# Fitting an antibody to a polyketide cyclase

The surface this antibody Fv covers on its target, a polyketide cyclase from Actinomycetota, has two kinds of chemistry. Loops and a neighbouring helix offer mostly hydrophobic side chains, while nearby strands present positive charges and hydrogen-bonding groups.

Target sequence: MARYVTTIPSSKTPAEAFAYMADLRNFSEWDRNIIKVEQIEGNGPGLNTVFDITVRGMGGKPSVLRYKTVEFDEHTNILVKGRNTLFTSIDRVTVVPTATGCDVTYDAILTANWIVAPMNLVLGAVFNKVGNAATKGLRRVLA

Starting antibody: VH: QITLKESGPTLVKPTQTLTLTCTFSGFSLSDGEVLDSWIRQPPGKALEWLALIFFGDSKYNNPSLKSRLTVTKDTSKNQVVLTMTNMDPVDTATYYCARMEANYPFLYWGQGTLVTVSS VL: DIQMTQSPSSLSTSVGDRVTITCRASQGIKEDLAWYQQKPGKAPKLLIYEATKLLSGVASRFSGSGSGTDFTFTISSLQPEDVATYFCQQDDSPPITFGQGTKLEIK

Backbone model:
């Protein structure tokens, strides 16, 4: 598996930053690897809501992961789990108040499923590159 | 458009080695995320997964057949080859090649080839 | 190996009827289940993946539900072209295994 963790200081209030990050439909605004997001279950963000997220896959072919929100603590924490045939993704967003706004931490884990399990040995470098690009996008949208 | 086509003998004698070739069109085996599988279906029976190959060298064989199966990839010919040793009449089946992608289980199938094992 | 058991083994019903087919895994497979349609002499055709996701271009009368060990495939209103054998498949853990199939006919 591979893991990427980044913390972004934001001038937004904890409520504003959380509301922005909790709505997975906003993810294409800061992660250039995301092509589109479609809500499949529920209305807006919340516990047990389901989104299909289309990402740029290897070889340029789109890959869809179905994400379910499995933890939702308003203004502080959201945990989403995504998967498809080849990969499982676990993403946590936490929001901690600061004197000038908040700190937003994005903690993402990507695992190659059994069919492509040997990829787990090499995912780190690729995932860090994607994560570094996502960090730049998060700095922009959370400024 | 991705298409798959199986080729090889349709009649094999017991104890002989079967060699089947899957030829791809509309996609290159040198692309890194494509997963190719061999699946068979005895007449009137369930499908049985035989083997899967990805990234050229990485392979998973069905454990019940592991010692009999060899799967190889020839990227210059855009082909995947199944070799199955010591054929027996119980191995009579339609043999399919099939392809998985990141989004889907077996989305693309060849038309299948019936292999009969008989004296 | 994970055994996939389908019920019923065959089914005969009328055009317009609701069809329900079940698939049971011998252990939990999360949502890693697919449904296929196979007509005589043809290769299988993928209809539903990850238990509930309808493949693009497949008619909306087809649906799937379930998770864990118990899964259901539904045709909301049977059409003449739906005469086929239907089977489930798991890919949660190796080896990949298939259900024995349900033969669907029209009376």

All structures and binding effects here are computed rather than measured. Residues are numbered sequentially along each chain, not by an antibody scheme. Each step edits the incumbent, the best design so far, and is compared with it.

## The hydrophobic loops and helix

Step 1. What happens with L to V at heavy-chain position 35 together with P to I at light-chain position 94?

Result: Predicted affinity falls, and neither edit is kept. In the incumbent, heavy-chain L35 in CDR-H1 rests against target L86, and light-chain P94 in CDR-L3 against target W114. The variant cannot be placed reliably, and either edit could be responsible.

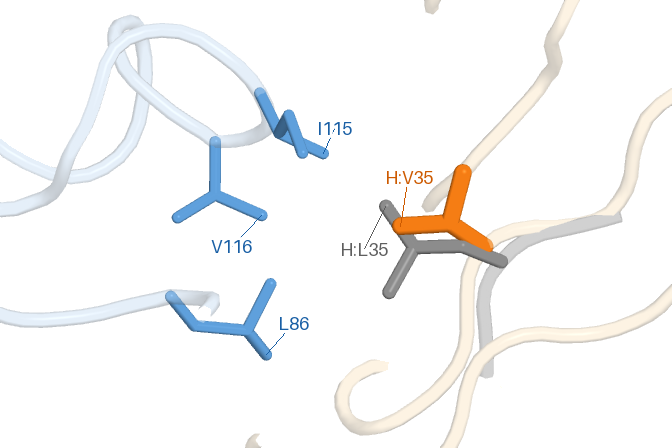
L to V at heavy-chain position 35, overlaid on the incumbent's pose, with the old side chain gray, the new one orange and target L86, I115 and V116 blue. These views use one predicted model apiece and draw its polar contacts as dashes; the text goes by what most predictions agree on, which may be fewer bonds.

Step 2. How does L to N at heavy-chain position 35 fare?

Result: It underperforms in silico and is dropped. Its contacts are uncertain, but a polar amide is probably a poorer neighbour than leucine for target L86.

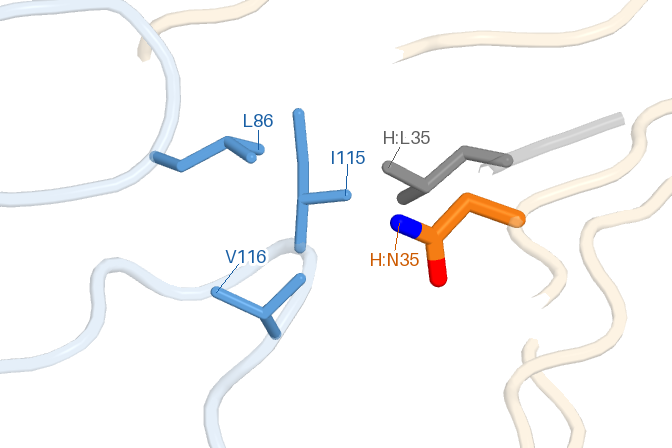
L to N at heavy-chain position 35, with target L86, I115 and V116.

Step 3. What follows from F to D at heavy-chain position 54?

Result: Predicted affinity is about the same, and the incumbent stays. The phenylalanine, in CDR-H2, lies against target V116 and P118. With no dependable structure for the variant, the contacts do not explain why a small charged residue is tolerated.

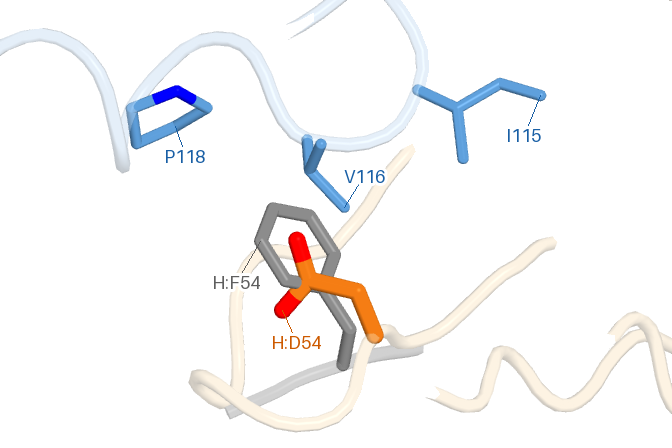
F to D at heavy-chain position 54, with target I115, V116 and P118.

Step 4. What does D to S at light-chain position 92 do?

Result: Predicted affinity holds roughly level, so the edit is not adopted. The aspartate hydrogen-bonds to target W114 through its own backbone. Serine could do likewise, although the model is too uncertain to confirm it.

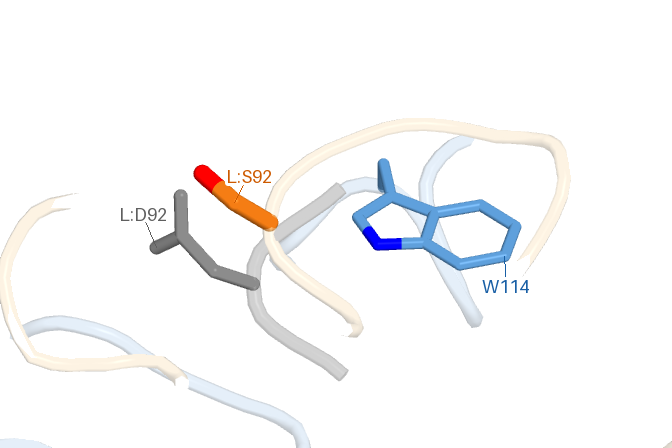
D to S at light-chain position 92, with target W114.

## The strands and the tryptophan loop

Step 5. What is the effect of N to W at heavy-chain position 103?

Result: The variant is expected to be a weaker binder and is set aside. This CDR-H3 asparagine hydrogen-bonds to the backbone of target P62 and V64, and both touches and hydrogen-bonds to target S63. Tryptophan's placement is unresolved, but its bulky ring is unlikely to reproduce the small amide's network.

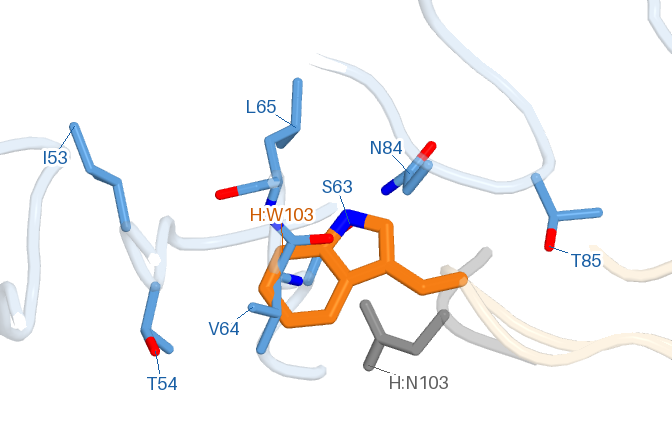
N to W at heavy-chain position 103, overlaid on the incumbent's pose, with target I53, T54, S63, V64, L65, N84 and T85.

Step 6. How does P to S at light-chain position 94 compare?

Result: Predicted affinity is lower, and proline stays. No reliable pose emerges for serine. Proline both contacts target W114 and restricts the backbone, so replacing it may cost packing, loop shape or both.

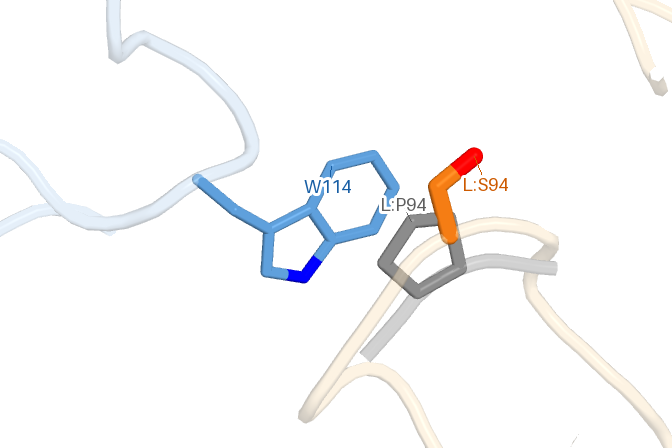
P to S at light-chain position 94, with target W114.

Step 7. What comes of K to S at light-chain position 53?

Result: Predicted affinity rises, and this variant becomes the incumbent. The CDR-L2 lysine lies against target R66, bringing two positive charges together. Serine hydrogen-bonds to that arginine instead, so the gain plausibly comes from exchanging repulsion for a favorable contact. Elsewhere, the backbone of heavy-chain Y104 gains a hydrogen bond to target T85.

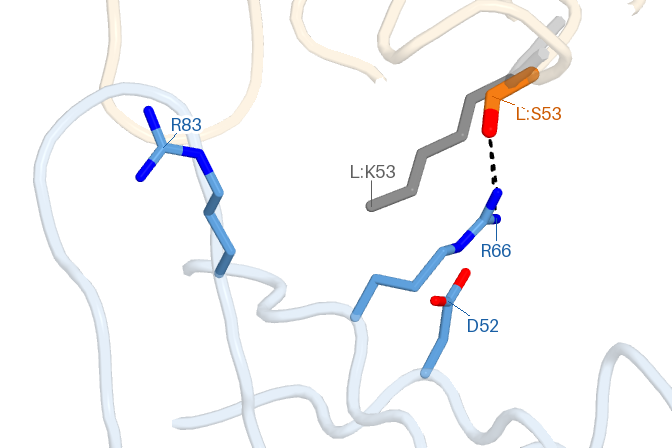
K to S at light-chain position 53, with target D52, R66 and R83.

## The helix and the loop before it

Step 8. How does the design respond to F to W at heavy-chain position 54?

Result: It performs about equally in silico, and phenylalanine is retained. In this incumbent, phenylalanine touches target V116 and M119. Tryptophan also reaches target P118, while heavy-chain R99 comes near the like charge of target K61. Since aspartate also makes little difference, this position seems fairly indifferent to its side chain.

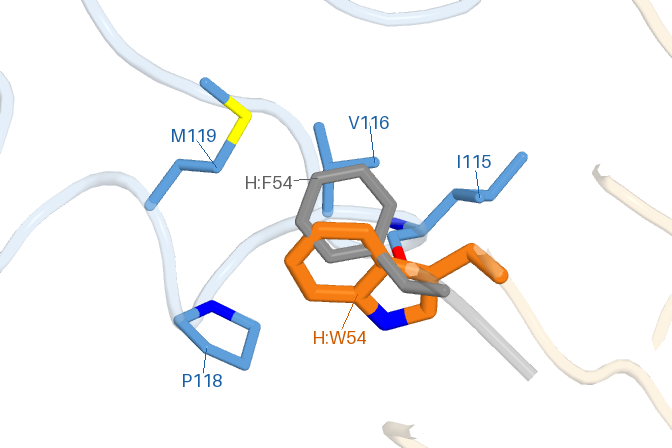
F to W at heavy-chain position 54, with target I115, V116, P118 and M119.

Step 9. What happens with I to L at light-chain position 96?

Result: Predicted affinity falls sharply, and the edit is discarded. The CDR-L3 isoleucine presses against target W114, whereas leucine's contacts cannot be assigned. The two residues match in size but branch differently, suggesting that shape matters here.

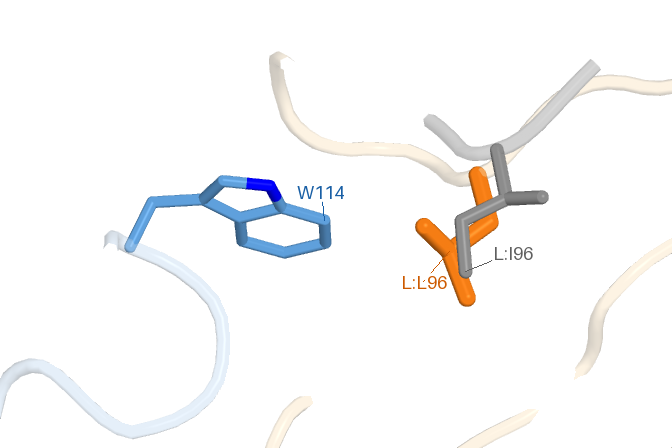
I to L at light-chain position 96, with target W114.

Step 10. What about I to V at light-chain position 96?

Result: Valine underperforms in silico, so isoleucine remains. The variant's pose is uncertain. Valine keeps isoleucine's branching but lacks one carbon, and may therefore fill the space beside target W114 less completely.

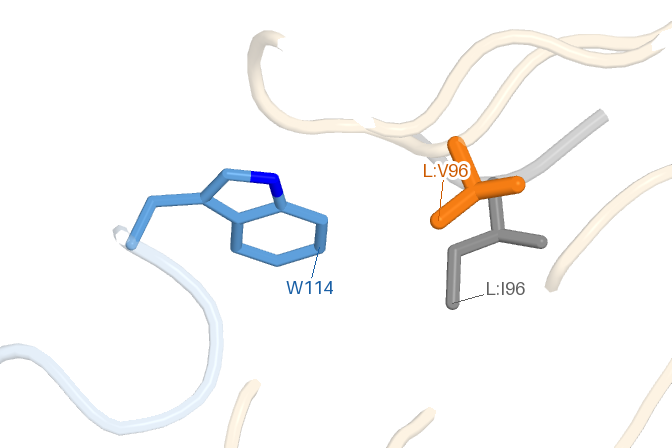
I to V at light-chain position 96, with target W114.

## Where CDR-H3 and CDR-L3 meet the target loops

Step 11. What follows from A to S at heavy-chain position 102 plus Y to P at heavy-chain position 104?

Result: The modelled interface deteriorates severely, and both edits are dropped. Both original residues hydrogen-bond through their backbones to target T85, and the alanine also touches target L86. Proline could distort the loop, and serine adds polarity beside a leucine, but without a trustworthy pose or separate edits neither can be singled out.

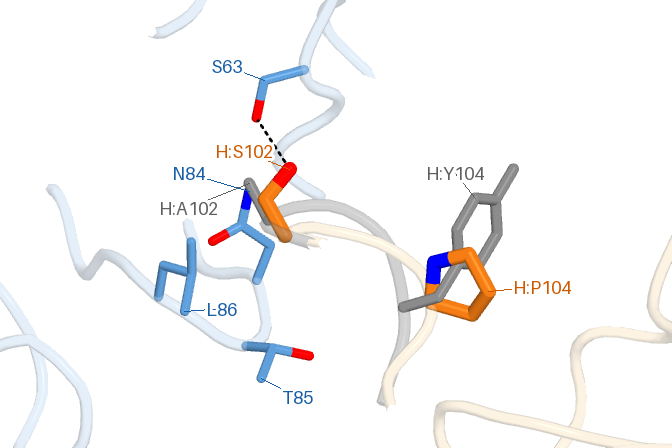
A to S at heavy-chain position 102 and Y to P at heavy-chain position 104, with target S63, N84, T85 and L86.

Step 12. What does I to G at light-chain position 96 do?

Result: Predicted affinity is far lower, and the incumbent stands. The new contacts are unknown, but glycine removes the side chain that meets target W114, probably leaving a gap and a looser loop.

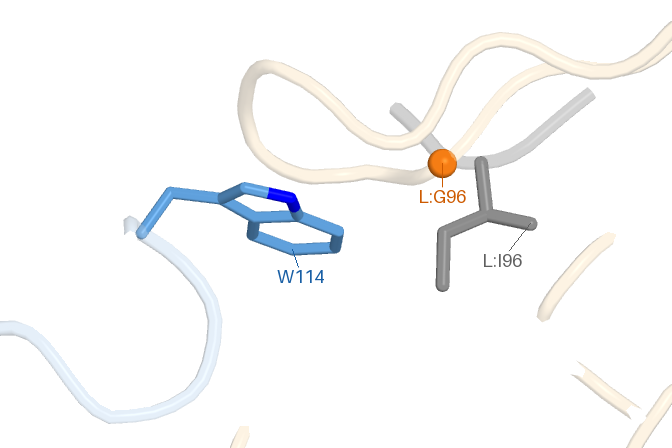
I to G at light-chain position 96, with target W114.

Step 13. How does S to I at light-chain position 93 fare alongside P to M at light-chain position 94?

Result: This variant is expected to be a much weaker binder and is not kept. The serine only grazes target W114, while the proline sits against it. The variant has no reliable structure. The loss fits the other proline replacements, though the added isoleucine may contribute.

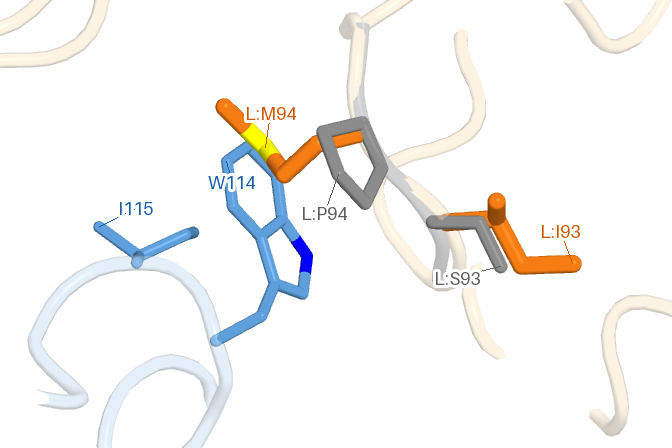
S to I at light-chain position 93 and P to M at light-chain position 94, overlaid on the incumbent's pose, with target W114 and I115.

## The heavy chain around target L86 and K61

Step 14. What is the effect of L to K at heavy-chain position 35?

Result: Lysine underperforms by a wide margin in silico and is rejected. In this incumbent, the leucine nestles among target L86, I115 and V116. Lysine cannot be positioned with confidence, but burying a charge among these residues would probably be costly.

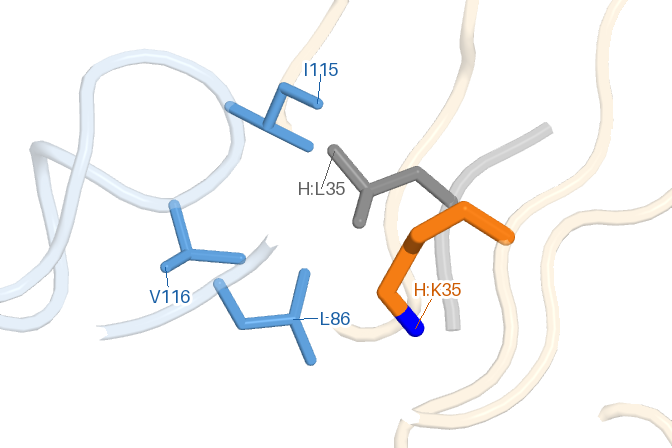
L to K at heavy-chain position 35, with target L86, I115 and V116.

Step 15. What happens with E to L at heavy-chain position 33 together with L to V at heavy-chain position 35?

Result: The modelled interface improves, and both edits join the incumbent. The glutamate touches target G57, M58, L86 and F87, and hydrogen-bonds to target S63 and the backbone of target M58. Its leucine replacement loses those bonds and the glycine contact but adds target V116 and M119. At position 35, valine keeps target L86 and I115 and gives up V116. Heavy-chain L52 also gains contact with target W114.

A nonpolar residue at heavy-chain position 33 plausibly suits this hydrophobic patch, but neither edit is tested alone, so the credit belongs to the pair.

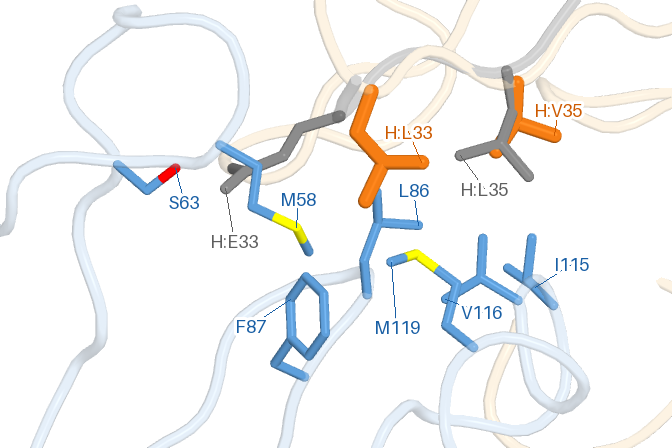
E to L at heavy-chain position 33 and L to V at heavy-chain position 35, with target M58, S63, L86, F87, I115, V116 and M119.

Step 16. How does E to D at heavy-chain position 101 compare?

Result: Predicted affinity is far higher, and the edit is kept. Both acids form a salt bridge with target K61. With aspartate, heavy-chain A102 gains a backbone hydrogen bond to target T85, while heavy-chain N103 gains a bond to the backbone of target P62 and loses packing against target V64. The shorter side chain may let CDR-H3 settle more favorably while preserving the charge pair.

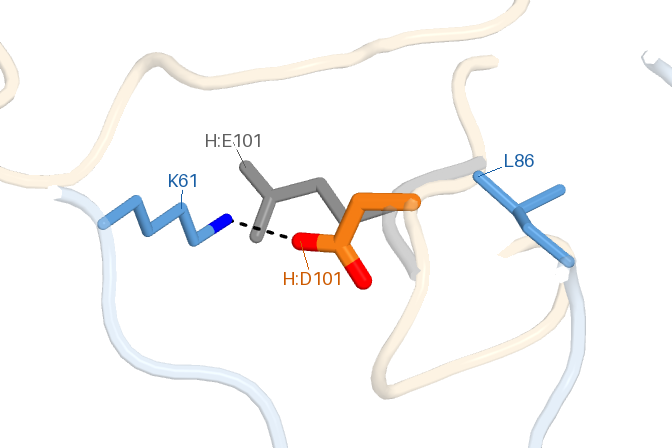
E to D at heavy-chain position 101, with target K61 and L86.

## The whole interface

The best design overall comes from step 16 and carries heavy-chain L33, V35 and D101 with light-chain S53. It far outperforms the starting antibody in silico, and its interface is predicted with confidence.

Final antibody: VH: QITLKESGPTLVKPTQTLTLTCTFSGFSLSDGLVVDSWIRQPPGKALEWLALIFFGDSKYNNPSLKSRLTVTKDTSKNQVVLTMTNMDPVDTATYYCARMDANYPFLYWGQGTLVTVSS VL: DIQMTQSPSSLSTSVGDRVTITCRASQGIKEDLAWYQQKPGKAPKLLIYEATSLLSGVASRFSGSGSGTDFTFTISSLQPEDVATYFCQQDDSPPITFGQGTKLEIK

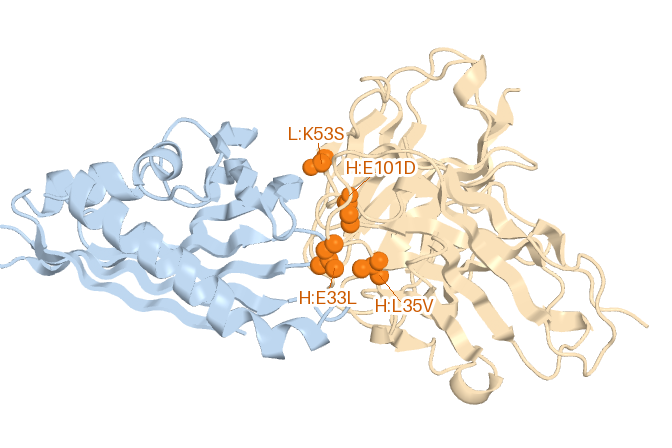
The whole final complex, with the target pale blue, the binder pale orange and the side chains that differ from the start as orange spheres.

Against target W114, the predictions favor light-chain P94 and I96. Shape appears important, since even leucine or valine in place of that isoleucine lowers predicted affinity. Over target L86, F87, I115 and M119, they favor the nonpolar pair of heavy-chain L33 and V35, and disfavor asparagine or lysine at position 35.

Along the strands, they favor the short acid of heavy-chain D101 opposite target K61, and the small, neutral light-chain S53 beside target R66 in place of a positive charge. Light-chain D32 pairs with target R83 in both the starting and final models, but its contribution is untested.

In CDR-H3, the predictions favor keeping heavy-chain A102, N103 and Y104, preserving a loop that hydrogen-bonds to the target. They argue against a bulky ring at 103, or serine at 102 combined with proline at 104. Heavy-chain position 54 and light-chain position 92 appear more permissive, with little predicted change from the edits tried.